Substitutions in a helical minibinder and their predicted effects on the interface

A tryptophan in a helix of the target, accompanied by phenylalanines and glutamates, marked the site examined here. The target was a large polyvalent protein associated domain-containing protein from Eubacteriales, possibly a single domain of it, and the binder was a 63-residue minibinder. Every structure was predicted, and every effect reported reflects a computed assessment of the interface rather than a measurement.

Target sequence: MRIVYRQTQEIPFDKWMQELELERKTDIEEARLGHPLPRRYRMYSGAEHSQTRIHERIYDDFAAFGKMFEAWAEDEECQKIEVERHNFYVWEREELLYVDDPVDEDALRKELAAKMADAGEEKII

Starting binder sequence: HNLTKEEQKGLYQFDVYQLKKTVLLNKYLLKNAGNKSDQTKQDYKDGIAEAEAEIAEVEPLIQ

Structure prediction before any mutation:
């Protein structure tokens, strides 16, 4: 069961560039510890305003997730980065999600191909 | 939602990480408190003590 660790952060407008530099440092150090590279989004439209970033990492399972964060807790460089980060966020929300994917895409693609073949004499495109 | 023992261990490891982060930040804030109020400094100390107590309760569960 894949795990998504989501952080939603409001960053003051005048601190975005400094915080982006810190994000690069964070990615390097966390990748060294085995953490997956994150996906980042900025709020364009939604419940939060445009100074909001969504930051997500996807882990293979809870065991990998727990072990990698245990390694973080013992790492001096990651601790320094965490101290530095506390100055950037107006607020931060942390969410732990699992990937709920009930759709078997391979089975669905096979079913669609079979249906297109049944109609294919009319829709050869 | 039924977690396996290995999945439960992973969550306990993450809980300890969160608590150690809390200790780290409160220690930093206390060290750099400067002219903050006595109540604010005490809140940092209480945060450290509470988080350390929770670590002591959770770490044995990582088995």
């Amino acid at each position: 069961m894949r795990i998504v660790y989501r952080q939603t952060q409001e960053i003051p407008f005048d601190k975005w560039m400094q915080e982006l530099e810190l994000e690069r440092k964070t990615d390097i150090e966390e990748a060294r510890l085995g953490h997956p590279l994150p996906r980042r989004y900025r709020m364009y439209s939604g419940a939060e305003h445009s100074q909001t970033r969504i930051h997500e990492r996807i882990y293979d399972d809870f065991a990998a997730f727990g072990k990698m964060f245990e390694a973080w807790a013992e790492d001096e460089e990651c601790q320094k980065i965490e101290v530095e980060r506390h100055n950037f966020y107006v607020w931060e929300r942390e969410e732990l999600l699992y990937v709920d994917d009930p759709v078997d895409e391979d089975a669905l693609r096979k079913e669609l191909a079979a249906k297109m073949a049944d109609a294919g004499e009319e829709k050869i495109i | 939602h039924n977690l396996t023992k290995e999945e439960q261990k992973g969550l306990y490891q993450f809980d300890v990480y969160q608590l150690k982060k809390t200790v780290l930040l409160n220690k930093y804030l206390l060290k750099n408190a400067g002219n903050k109020s006595d109540q604010t400094k005490q809140d940092y100390k209480d945060g450290i003590a509470e988080a350390e107590a929770e670590i002591a309760e959770v770490e044995p569960l990582i088995q």

The starting binder lay against the target mainly through its first helix. Near the beginning of that helix, binder E7 and L11 rested on target F62. In the middle, binder F14 met target Y5, F65 and F69, while binder Y17 met F69 and the tryptophan, W72. Farther along, binder K20 and K21 paired with target E74 and E94, and binder L24, L25 and Y28 covered the target's surface between Q79 and H86. Each trial altered the incumbent, the best design up to that point, and all substitutions were in the binder.

Trial 1. F14I weakened the modelled interaction. The phenylalanine had projected from the middle of the binder helix into the aromatic cluster of target Y5, F65 and F69, and with isoleucine the binder could not be placed reliably. Isoleucine is hydrophobic too, but it is shorter and has no flat ring, so it probably fitted that cluster less well.

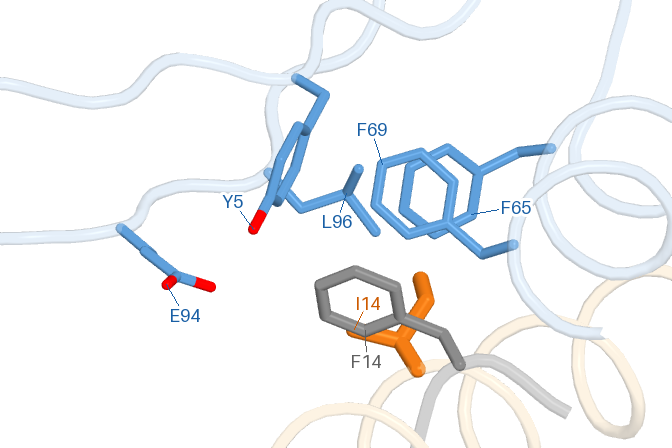
F14I beside target Y5, F65 and F69, with the old side chain in gray, the new one in orange and target residues in blue. Dashes in these pictures mark polar contacts in a single prediction; the discussion ignores those that don't recur across predictions.

Trial 2. With F14M, predicted affinity fell. Methionine is flexible, unbranched and often at home against aromatic rings, yet no dependable arrangement replaced the packing of phenylalanine on target Y5, F65 and F69. This suggested that reach and hydrophobicity alone were insufficient here.

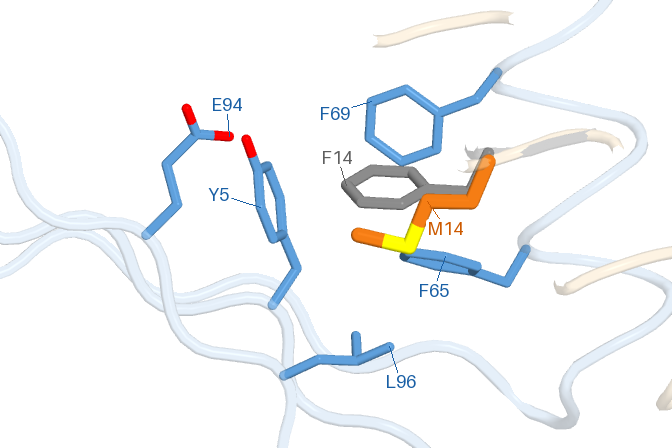
F14M laid onto the earlier design's pose, near target Y5, F65 and F69.

Trial 3. H1W/L11W/Y17L ranked far lower than the incumbent. Binder H1, in the terminal loop, had touched target M1, while L11 had lain against target F62 and Y17 against target F69 and W72. The variant's position on the target was uncertain. Added bulk at the first two positions or the altered shape at the third could have been responsible, and the trial did not separate them.

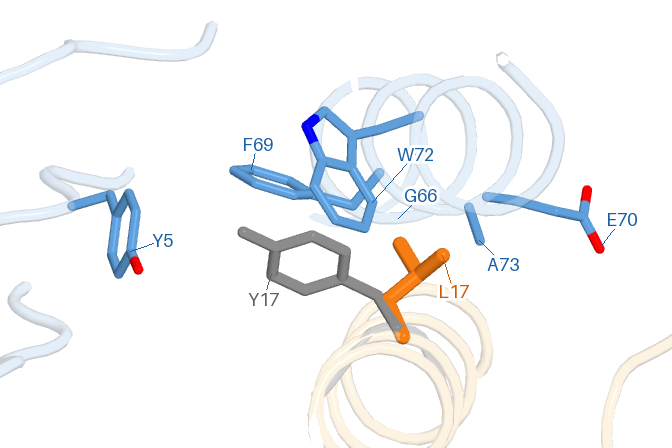
Y17L laid onto the earlier design's pose, near target F69, W72 and A73.

Trial 4. L11D lowered predicted affinity. Leucine had offered a nonpolar surface to the ring of target F62, whereas the aspartate variant gave no trustworthy picture of the complex. A short, charged side chain is a poor partner for a phenyl ring and is costly to shield from water, which plausibly accounted for the loss.

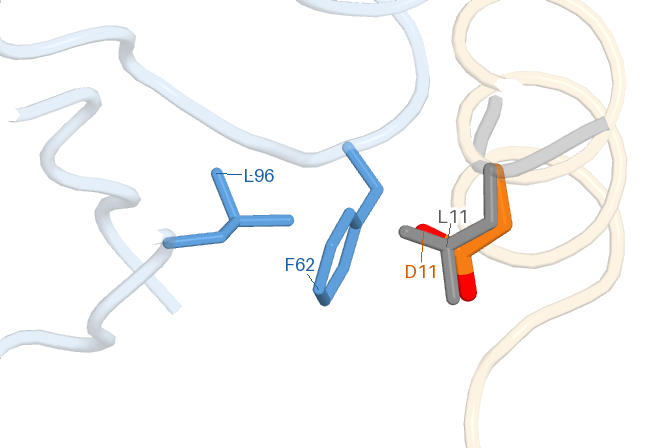
L11D superimposed on the earlier design's pose, with target F62 and L96.

Trial 5. Y17T made the modelled interaction much weaker. Tyrosine had lain against target F69 and W72, and no well-defined binding mode emerged with threonine. Threonine branches at its beta carbon, close to the backbone, and carries a hydroxyl there. It may have suited neither the binder helix nor the aromatic surface opposite.

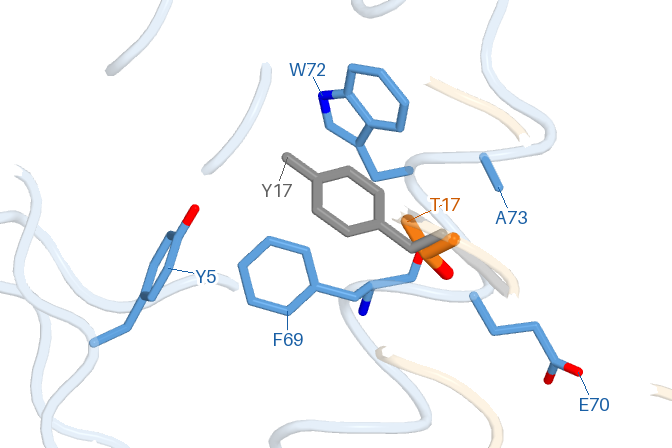
Y17T laid onto the earlier design's pose, facing target F69, W72 and A73.

Trial 6. Y17I ranked lower, and the starting design remained the incumbent. The variant could not be docked with confidence, so it was unclear whether isoleucine reached target F69 and W72 as tyrosine had. The penalty was smaller than with threonine, consistent with a nonpolar side chain being better tolerated, while the beta branch common to both may have been a shared liability.

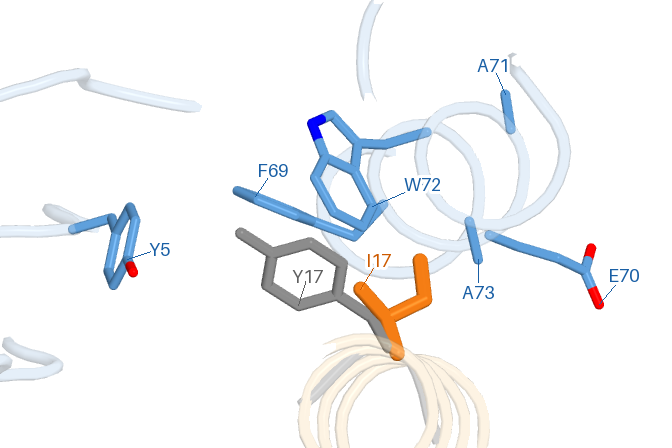
Y17I superimposed on the earlier design's pose, with target F69, W72 and A73.

Trial 7. With F14V, the modelled interaction became weaker. The phenylalanine's contacts with target Y5, F65 and F69 again gave way to an uncertain placement. Valine, isoleucine and methionine had now all fallen short, which pointed to a preference for the size and shape of an aromatic ring at binder position 14.

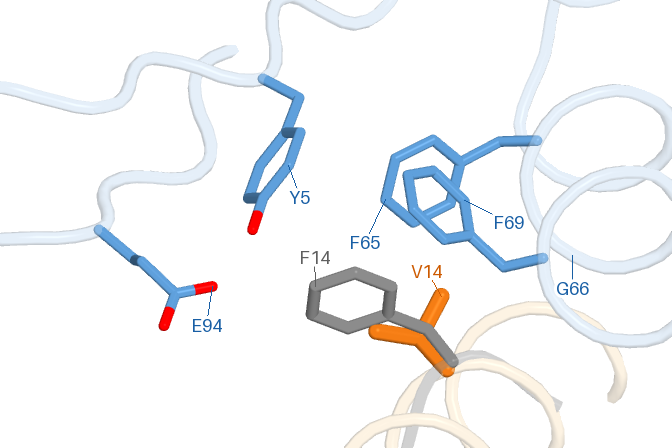
F14V laid onto the earlier design's pose, among target Y5, F65 and F69.

Trial 8. L29S left predicted affinity about the same and was not carried forward. The leucine, late in the binder helix, had only grazed target H86, and serine made no consistent contact. The position appeared peripheral enough that a small polar residue cost little.

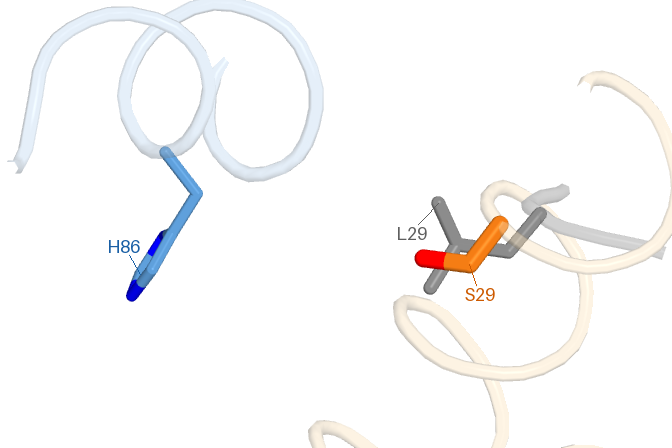
L29S beside target H86.

Trial 9. E7V/K20Y/Y28V reduced predicted affinity. In the incumbent, binder E7 had rested on target F62, K20 had lain on target A73 and formed a salt bridge with E74, and Y28 had covered target V83. The variant's contacts were too uncertain to read. Tyrosine could not have kept the charge pairing, but the decline could not be assigned to any single substitution.

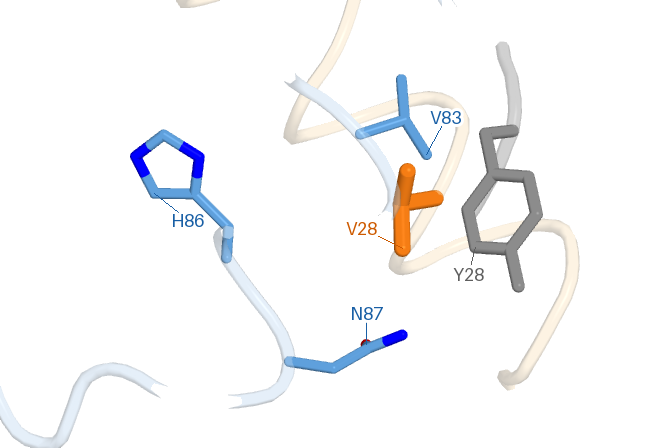
Y28V near target V83, H86 and N87.

Trial 10. Q13R made the modelled interaction much stronger, and the variant became the incumbent. Glutamine had lain over target G66 and hydrogen-bonded to the backbone of K67. Arginine extended along target G66, K67 and E70 and formed a salt bridge with E70, although binder E6 lost its contact with target A63. The likely advantage was that a long side chain could lie across the space left open by the glycine and deliver a positive charge to the glutamate one helical turn away.

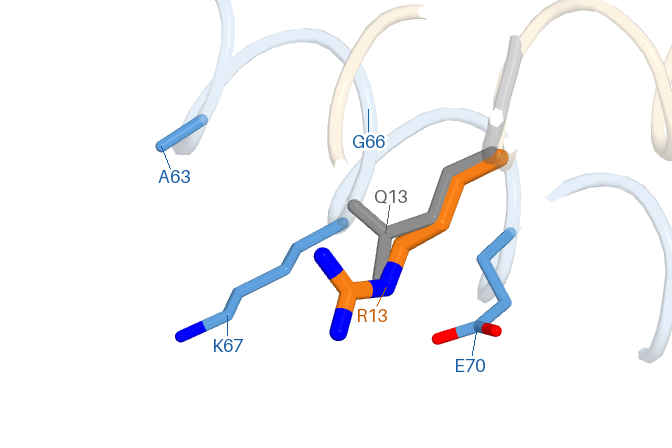
Q13R with target G66, K67 and E70.

Trial 11. L24S ranked lower than the new incumbent. Leucine had nestled among target Q79, E82 and V83, whereas serine only brushed V83 and H86. Elsewhere, binder Q18 lost its hydrogen bond to target E94, K20 its salt bridge with target E74, and Y28 its packing against target V83. New links from binder K21 to target E92 and from binder Y28 to target N87 did not compensate. The spread of these changes suggested that the leucine helped seat this part of the helix.

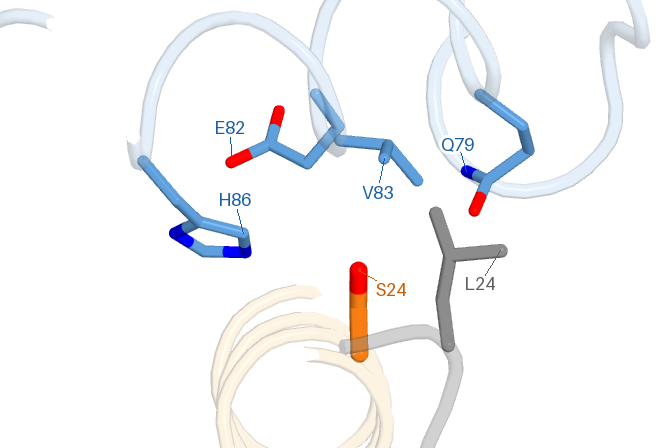
L24S among target Q79, E82, V83 and H86.

Trial 12. With E7D, predicted affinity rose, and the substitution was kept alongside Q13R. Glutamate had simply rested on target F62. Aspartate retained that contact and added hydrogen bonds to the backbone of target F62 and A63. These residues begin a target helix, where backbone NH groups are typically free, and the shorter side chain probably placed its carboxylate well to cap them. That benefit apparently outweighed any repulsion from nearby target D61.

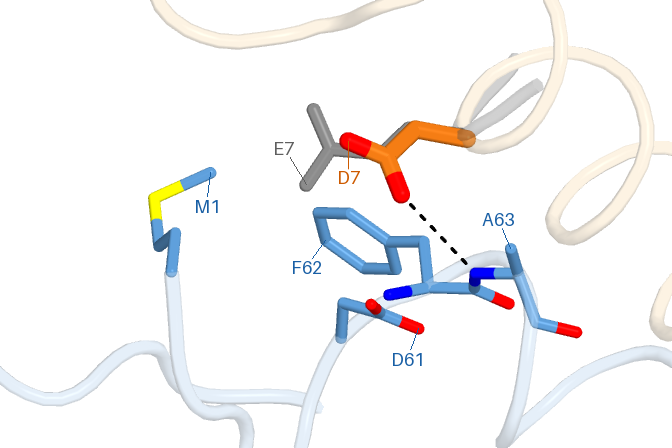
E7D beside target D61, F62 and A63.

Trial 13. D7W caused predicted affinity to fall steeply. The binder no longer had a reliable position on the target. Tryptophan cannot accept hydrogen bonds as aspartate had from the backbone of target F62 and A63, and its bulk may have crowded the end of that helix. A neighbouring phenylalanine evidently did not make this a good place for a large aromatic residue.

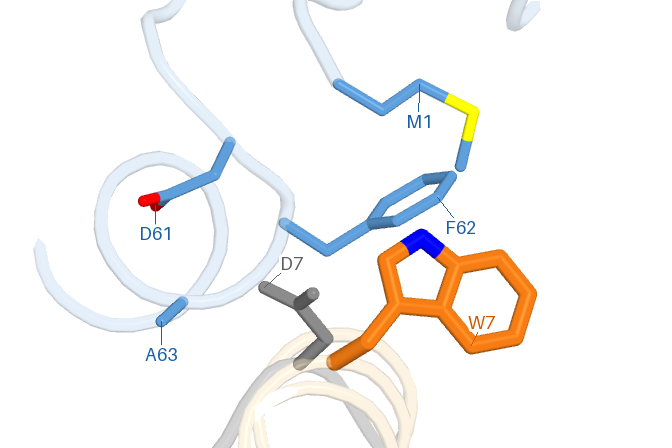
D7W laid onto the earlier design's pose, near target D61, F62 and A63.

Trial 14. K21D ranked about level with the incumbent, which was retained. Lysine had lain against target E82 and formed a salt bridge with E94, while aspartate put a negative charge close to E82. Binder Q18 also lost its hydrogen bond to target E94, and binder L24 its contact with target E82. These changes looked unfavorable and did not explain the neutral result.

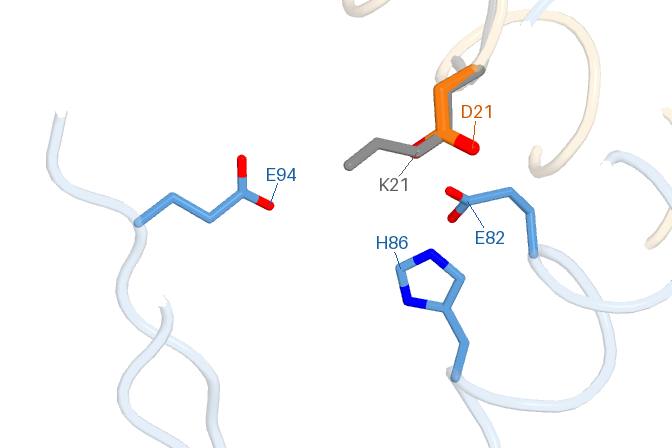
K21D with target E82, H86 and E94.

Trial 15. L25F gave a weaker modelled interaction. In the incumbent, the leucine touched both target V83 and H86, but phenylalanine kept only H86. The rigid ring was presumably less able to follow the surface by the valine, so a larger hydrophobic residue did not bring better packing.

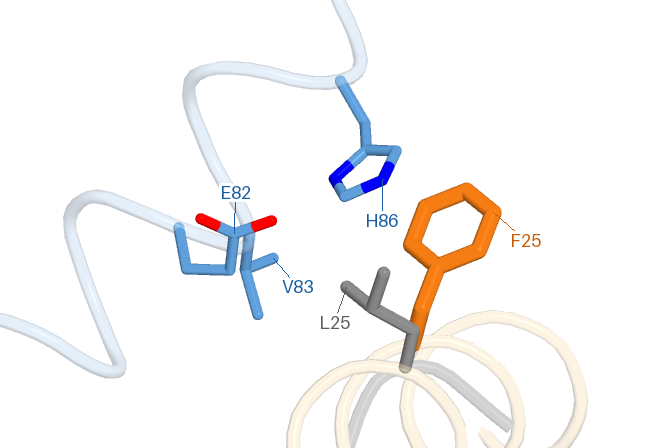
L25F beside target E82, V83 and H86.

Trial 16. Y17A/L25I/Y28H ranked higher, and all three substitutions passed into the incumbent. Binder A17 still met target F69 and W72, though it gave up the tyrosine's contact with A73. Binder I25 preserved the packing against target V83 and H86, and H28 kept V83 but not H86. Binder K21 gained a contact with target W72, while binder L24 lost one with target E82. Alanine favors helices and lacks the beta branch of threonine and isoleucine, and its small size may have let the lysine approach the tryptophan. However, none of the three was tested alone, and the earlier trials at position 17 lacked D7 and R13, so the gain belonged to the combination.

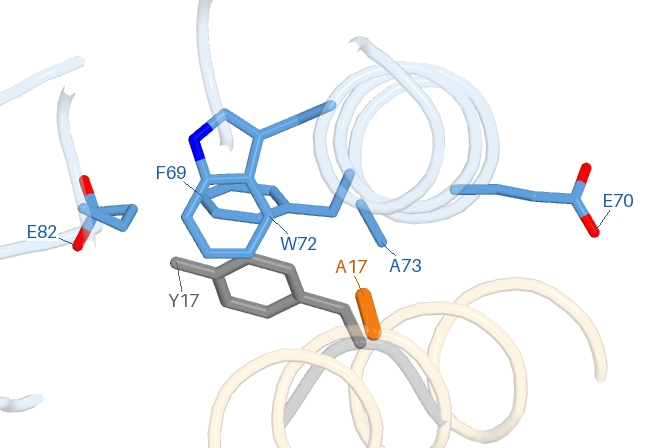
Y17A facing target F69, W72 and A73.

Trial 17. After Q18K, the modelled interaction was essentially unchanged, and glutamine was kept. A hydrogen bond to target E94 became a salt bridge with the same residue. The added attraction may have been offset by the cost of desolvating and ordering the lysine. As in trial 14, charge pairing with E94 seemed to count for little.

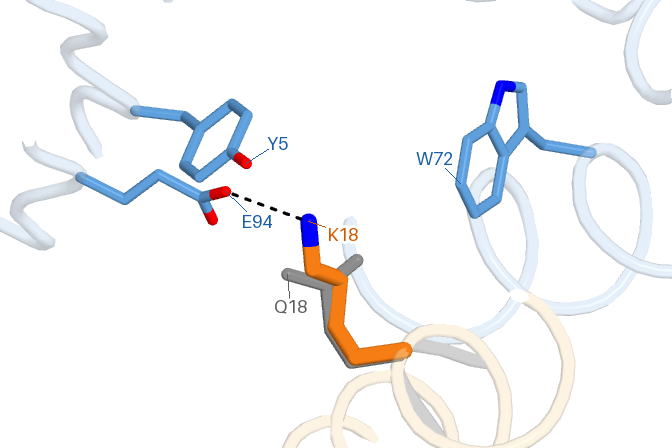
Q18K near target Y5, W72 and E94.

Trial 18. L29Y lowered predicted affinity. Like leucine, tyrosine made only glancing contact with target H86, and binder A17 lost its contact with target W72. Because serine had been tolerated here in the starting design, the bulky ring may have shifted the helix, although the local contacts offered no clear cause.

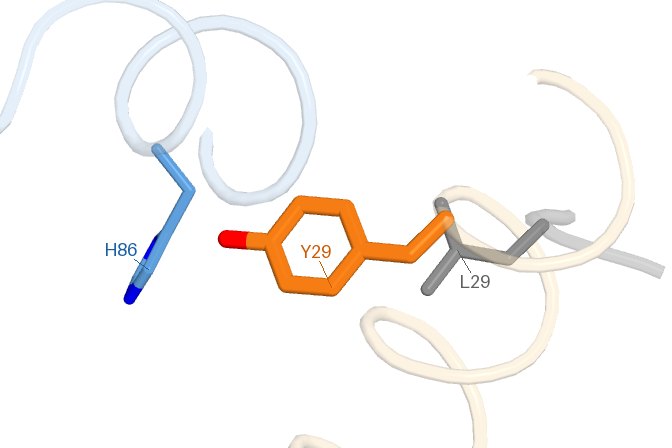
L29Y beside target H86.

Trial 19. L24R ranked lower, leaving the incumbent in place. Arginine maintained the leucine's contacts with target Q79 and V83 and added a salt bridge with E76. At the same time, binder A17 came away from target W72 and binder I25 from target V83. The charge pair apparently did not repay the disturbed packing, and, as with serine, replacing this leucine affected other parts of the helix.

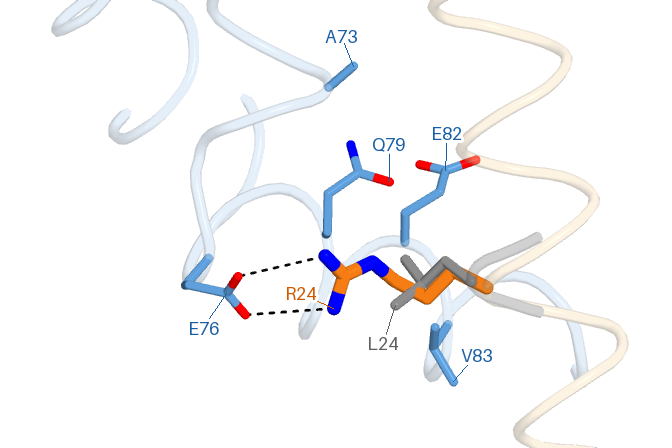
L24R among target E76, Q79 and V83.

The best design overall was the incumbent from trial 16. It carried E7D/Q13R/Y17A/L25I/Y28H, ranked far higher than the start, and had a confidently predicted interface.

Final binder sequence: HNLTKEDQKGLYRFDVAQLKKTVLINKHLLKNAGNKSDQTKQDYKDGIAEAEAEIAEVEPLIQ

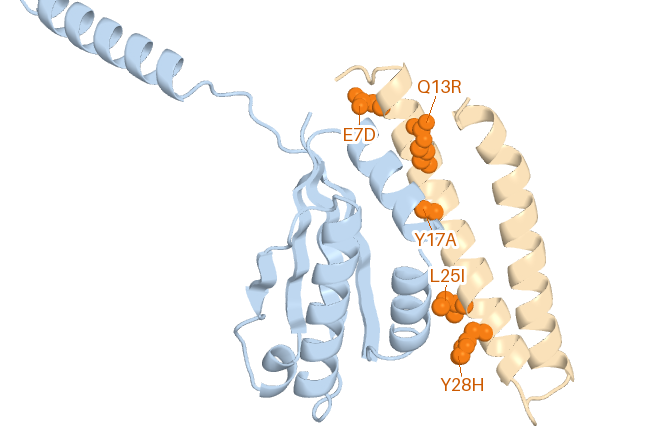
The whole final complex, with the target in pale blue, the binder in pale orange and the side chains that differ from the start as orange spheres.

Taken together, the predictions favored a helix with closely fitted nonpolar packing and well-placed polar side chains. The clearest gains came from arginine at binder position 13, lying across target G66 and K67 to pair with E70, and from aspartate at position 7, hydrogen-bonding to the backbone of target F62 and A63. For packing, they favored phenylalanine at position 14 against target Y5, F65 and F69, leucine at 11 against target F62, and leucine at 24 against target Q79 and V83. Alanine at 17, facing target F69 and W72, was favored as part of a set with isoleucine at 25 and histidine at 28, both on target V83.

The predictions disfavored the non-aromatic residues tried at binder position 14, beta-branched residues at 17, aspartate at 11, serine or arginine at 24, and bulky aromatic residues at 7, 25 and 29. They were largely indifferent to the charge changes tried at 18 and 21. Although the site was rich in glutamates, a new salt bridge accompanied a rise in predicted affinity only at position 13, where the side chain also extended its packing along the target.